Side-chain changes in a nanobody against an Actinomycetes fimbrial protein

The target is an isopeptide-forming domain-containing fimbrial protein from Actinomycetes, possibly just one domain of it.

Target sequence: MFSSAGAHGSSGEVPGFTVAKAADPASGTNVAAGQTITYTVTGANTGNTTLDPVVLTDDLSKVLDNATLVDGSLKATVDGVDGAAPTLSGTTLTWTGVLEAGKSVVLTYQVKINEHR

Starting nanobody, numbered sequentially along the chain: DVQLVESGGGLVQPGGSLRLSCAASGRTVSSLDVGWFRQAPGKEREFVVAISWNGRIADAVSLEGRFTISRDNAKNTVYLQINSLRPEDTAVYYCASDRRRRPDPTLGDPDYDYWGQGTLVTVSS

Backbone model:
């Protein structure tokens, strides 16, 4: 993230937020029935202001078409510190919290690829 | 210590595809976290996709999975495959690397030590 210093005469506040998603094994890898995939969703406060609240959502509808969430695998950390897990309602995963400038929340969950008949 | 050279940019049609290359020297790409960023005219540089030294990949959710990173250790090169190109994808694309070997890909551009010169992708409107 780059910002121009002094762009606003009174504060110089530059809010910013980026969301990225990772899979292990990586997206595009052939996965077998019964294999586990770990997803990591990172929300990063890329700005210079505190974000309060941040609402981070992840849509699992396509993932859950062919896989099942592993019980107990929903976890969240803020800047490496364990916090309240995200909640799944329907197929939408939601985390709400506070992110100070430069901090990130990392959500993790696992799914198991369904057996084909 | 590490040099990165992007190539493969050019003029493309909407809906088309393009593959960018990031050739590394000085270190093996398998020992680096490598990320792709882009900067459209008048906008801040933004994260696109990254691969950690251990092979984990993270991509920006806003880009809807249209950007895929891969690594060829034999050629010491990282690739960015761009699919379903849109006019808003017009930007200078940068390859960057970080030697600090993190378990998850690095999303912030201040965390990257070495940057390429960039390669321009223009999507006609």

All structures and outcomes here were computed, and none was measured at the bench.

The first candidate carried L107F in the nanobody's CDR3, where leucine rested against target A20 and T42. It was predicted to be harmful, and the starting design remained the current lead. The model could not place the variant reliably, perhaps because a rigid ring fits this patch less well than a branched aliphatic side chain.

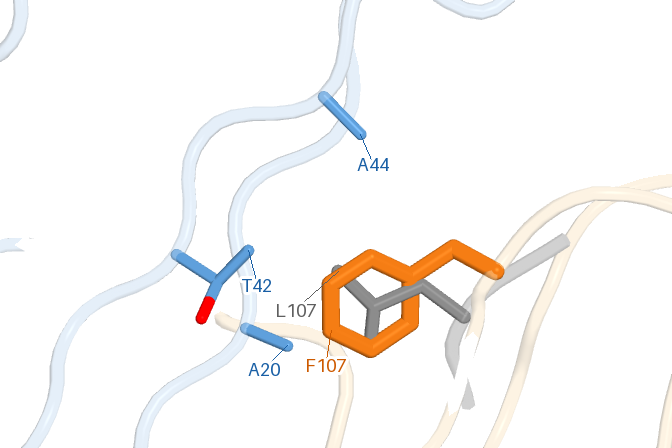
L107F near target A20, T42 and A44, with the old side chain gray, the new one orange and target residues blue. Each close-up shows one of several predicted models, with close polar atoms joined by dashes; the text goes by what most predictions agree on, which may be fewer bonds.

D59I changed a CDR2 residue whose backbone hydrogen-bonded to the backbone of target K21. The calculation disfavored it, and no dependable binding geometry emerged. That bond does not use the side chain, so the contacts do not explain the loss, though aspartate may have supported the local conformation.

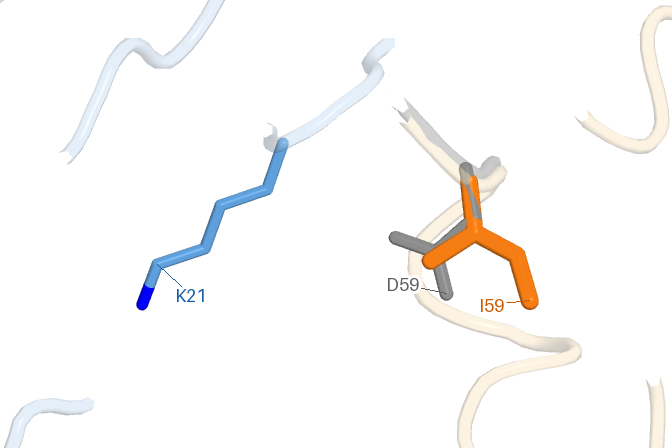
D59I beside target K21.

Next came D104I in CDR3, where aspartate only grazed target T40. This was predicted to stabilize the complex and became the current lead. Isoleucine settled against T40, the nanobody shifted, and its L107 gained contacts with target T18 and A44. A nonpolar side chain probably suits the threonine's methyl group better than a carboxylate, which is costly to strip of water.

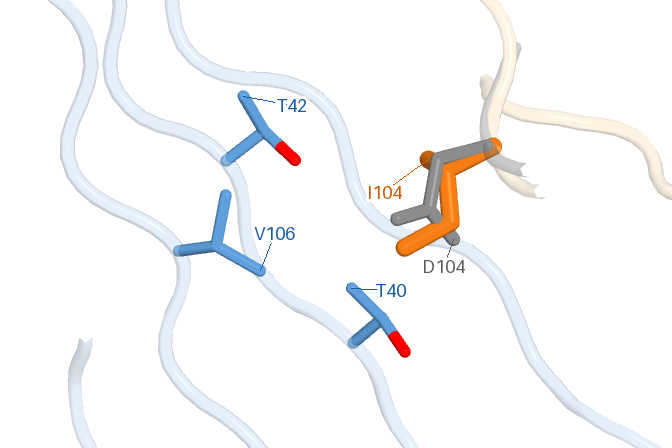
D104I with target T40, T42 and V106.

On that background, A58E replaced a CDR2 alanine in light contact with target A20, K21 and A22. It was predicted to be very harmful. The model found no convincing placement, plausibly because a longer, charged group is poorly accommodated so close to the target strand.

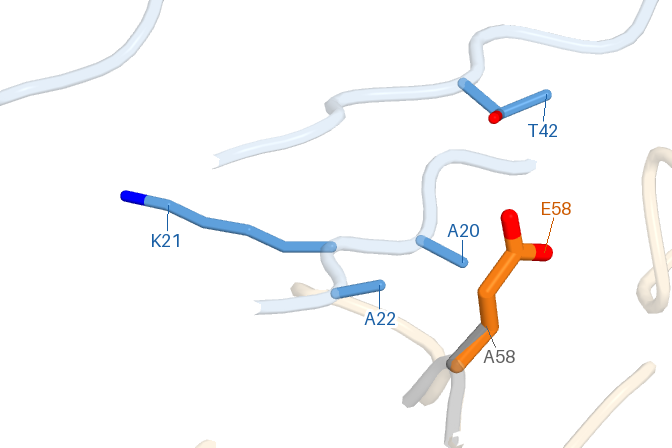
A58E laid onto the earlier design's pose, with target A20, K21, A22 and T42.

L107Y changed the leucine that now lay across target T18, A20, T42 and A44. The calculation strongly disfavored it and left the binding geometry uncertain. As with phenylalanine, the ring probably matched these small side chains poorly.

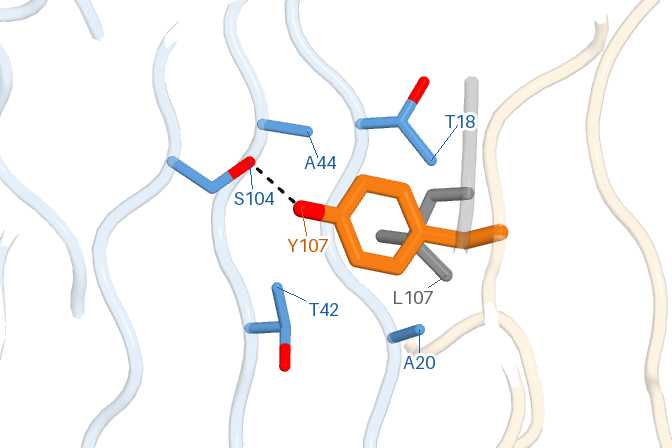
L107Y with target T18, A20, T42, A44 and S104.

I104F put an aromatic ring where isoleucine leaned on target T40. This candidate was predicted to destabilize the complex. Phenylalanine still met T40 but picked up no other partner, so its extra bulk apparently bought nothing. The contacts alone do not show why it did worse.

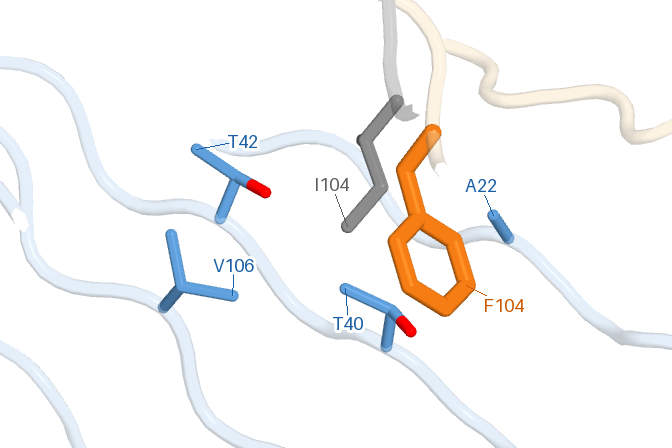
I104F among target A22, T40, T42 and V106.

A58L enlarged the alanine that brushed target A20, K21 and A22. The change was predicted to be harmful. Leucine pressed against all three, and nanobody I104 gained target A22, but nanobody L107 lost target A20. The larger residue may have nudged CDR3 out of its preferred seat, a reminder that added contact in one place can cost contact in another.

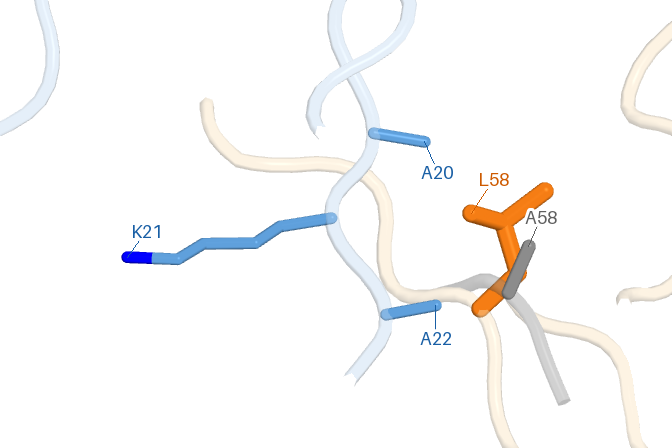
A58L against target A20, K21 and A22.

R56Y replaced a CDR2 arginine that lay against target A22 and D24 and formed a salt bridge with D24. It was predicted to destabilize the complex severely, and the variant could not be positioned with confidence. Tyrosine has no positive charge to offer the aspartate, which is the likely cause.

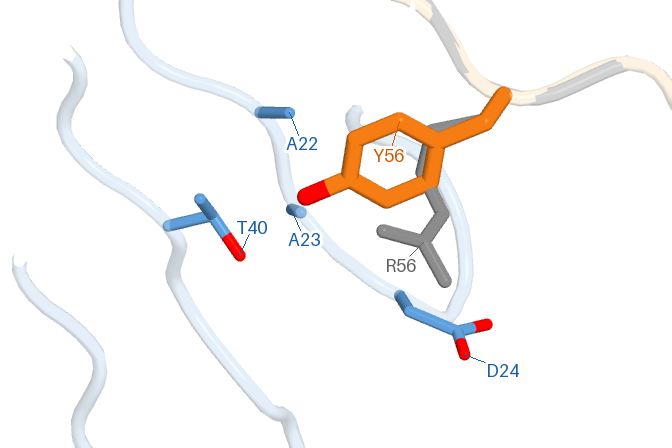
R56Y laid onto the earlier design's pose, with target A22, A23, D24 and T40.

L107F was then tried on the current lead, with isoleucine at 104 and L107 touching target T18, A20, T42 and A44. The calculation disfavored it heavily. Again there was no trustworthy placement, suggesting that the shift after D104I had not made this site any more welcoming to a ring.

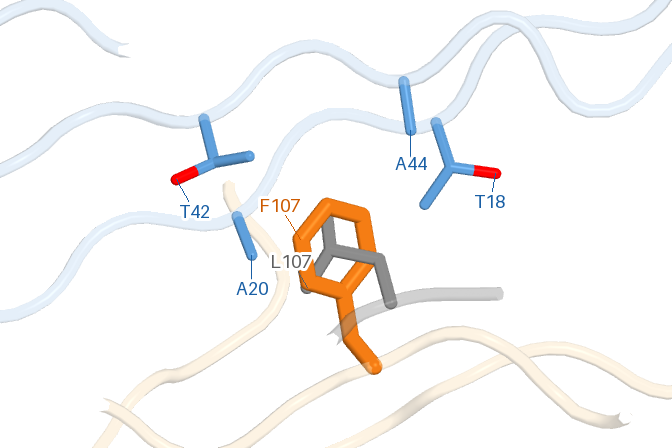
L107F in the isoleucine 104 background, with target T18, A20, T42 and A44.

I104T swapped the isoleucine on target T40 for a smaller, more polar residue with similar branching. It was predicted to be harmful. Threonine lost the T40 contact and only skimmed target A22, so it probably lacked the reach and nonpolar surface this position rewards.

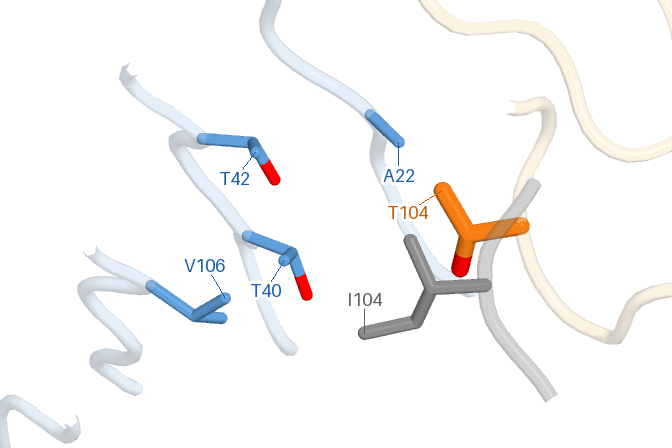
I104T with target A22, T40, T42 and V106.

L107I rearranged the branching of the side chain covering target T18, A20, T42 and A44. This was predicted to be harmless but no improvement, so leucine stayed. Isoleucine kept A20, T42 and A44 while giving up T18. The site seems to accept either aliphatic shape, and the T18 contact looks dispensable.

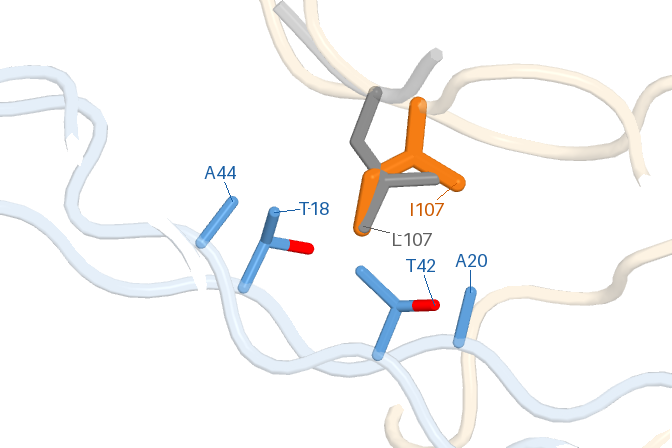
L107I with target T18, A20, T42 and A44.

P110N changed a CDR3 proline that had no consistent contact with the target. The calculation was essentially indifferent, and the change was not kept. Asparagine made no lasting contact either, and the loop apparently did not depend on proline's rigidity.

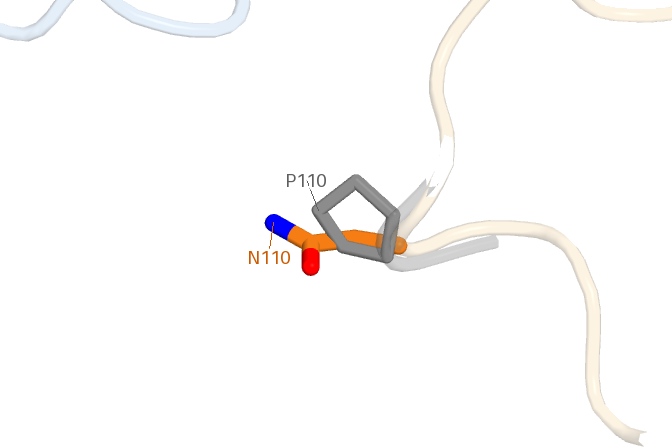
P110N, with no target residue close enough to be drawn.

I104G removed the side chain that rested on target T40. The predicted harm was large, and the model no longer gave a reliable arrangement of the two proteins. Glycine leaves nothing to cover T40 and may also loosen the loop.

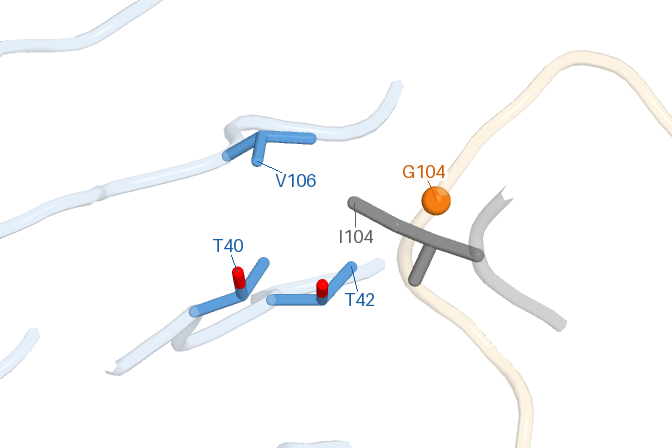
I104G near target T40, T42 and V106.

I104W put the largest aromatic side chain in place of that same isoleucine on target T40. The calculation strongly favored it, making it the current lead. Tryptophan spread across target A22, A23, D24, T38 and T40, and nanobody A58 came into firmer contact with target A22. The double ring seems able to span the two target strands, whereas phenylalanine had engaged only T40. Reach and shape probably mattered more than aromatic character itself.

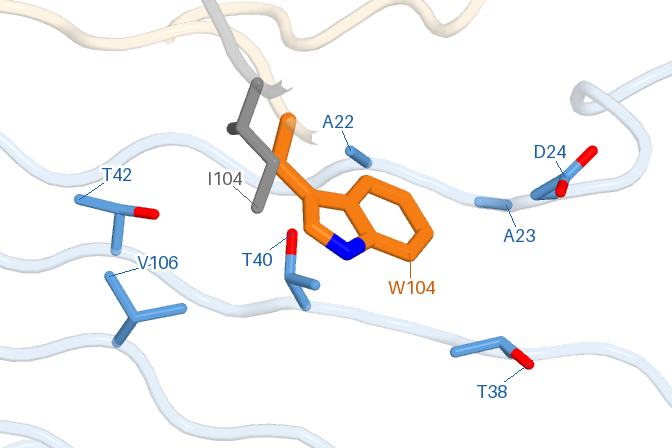
I104W with target A22, A23, D24, T38, T40, T42 and V106.

With W104 in place, A58S added a hydroxyl to the alanine sitting against target A22. It was predicted to be very harmful. Serine made only glancing contact with A20, K21 and A22, and its hydroxyl may have been partly buried without a partner. Together with glutamate and leucine, this suggests that the position needs to be both small and nonpolar.

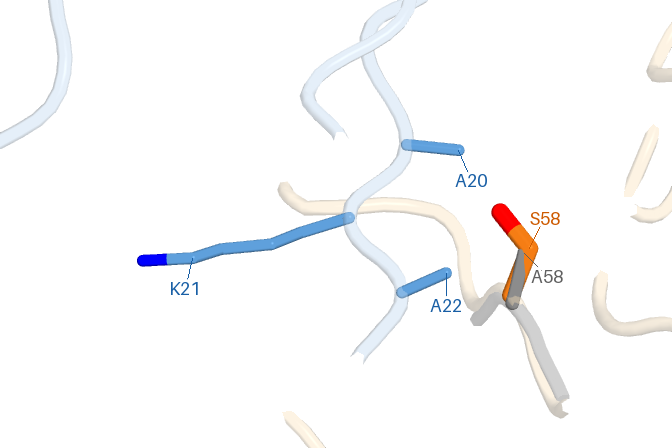
A58S beside target A20, K21 and A22.

G108L added a side chain to a CDR3 glycine that had no stable target contact. This was predicted to be helpful and became the current lead. Leucine reached target A44 and T46, although nanobody A58 lost its firm contact with target A22. The gain probably came from extending the nonpolar patch beside L107 onto an alanine and a threonine at the end of the target strand.

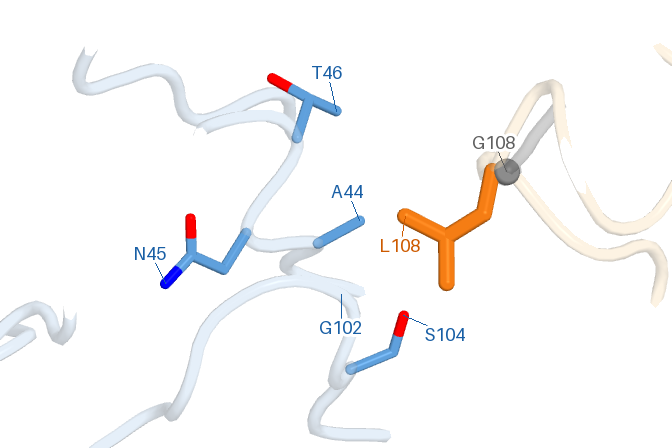
G108L with target A44, N45, T46, G102 and S104.

The best design overall carried D104W and G108L relative to the start. The calculation favored it by a wide margin over the starting nanobody and modelled its interface with confidence.

Final sequence: DVQLVESGGGLVQPGGSLRLSCAASGRTVSSLDVGWFRQAPGKEREFVVAISWNGRIADAVSLEGRFTISRDNAKNTVYLQINSLRPEDTAVYYCASDRRRRPWPTLLDPDYDYWGQGTLVTVSS

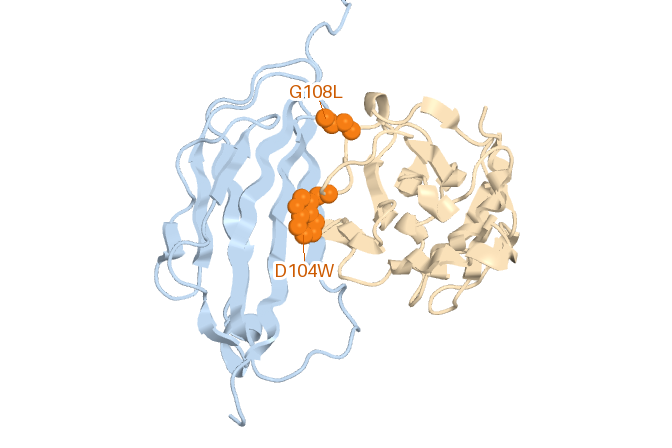
The whole final complex, with the target pale blue, the nanobody pale orange and the side chains that differ from the start as orange spheres.

For this target, the predictions favor a binder that covers an alanine- and threonine-rich strand surface with well-fitted, largely nonpolar side chains. In CDR3 that means tryptophan at 104 spanning target A22 to D24, T38 and T40, leucine or isoleucine at 107 over target A20, T42 and A44, and leucine at 108 reaching target A44 and T46. In CDR2 they favor keeping R56 for its salt bridge to target D24, alanine at 58, and D59, whose backbone pairs with target K21. In the framework, V61 made a backbone hydrogen bond to target V19 and touched V19 and A20, while F47 rested on target A20, though neither was varied.

The predictions argue against phenylalanine or tyrosine at nanobody position 107, larger or polar residues at 58, losing the positive charge at 56, and isoleucine at 59. At 104, small or acidic residues fell short, and so did phenylalanine. Position 110, away from the interface, tolerated the one change tried.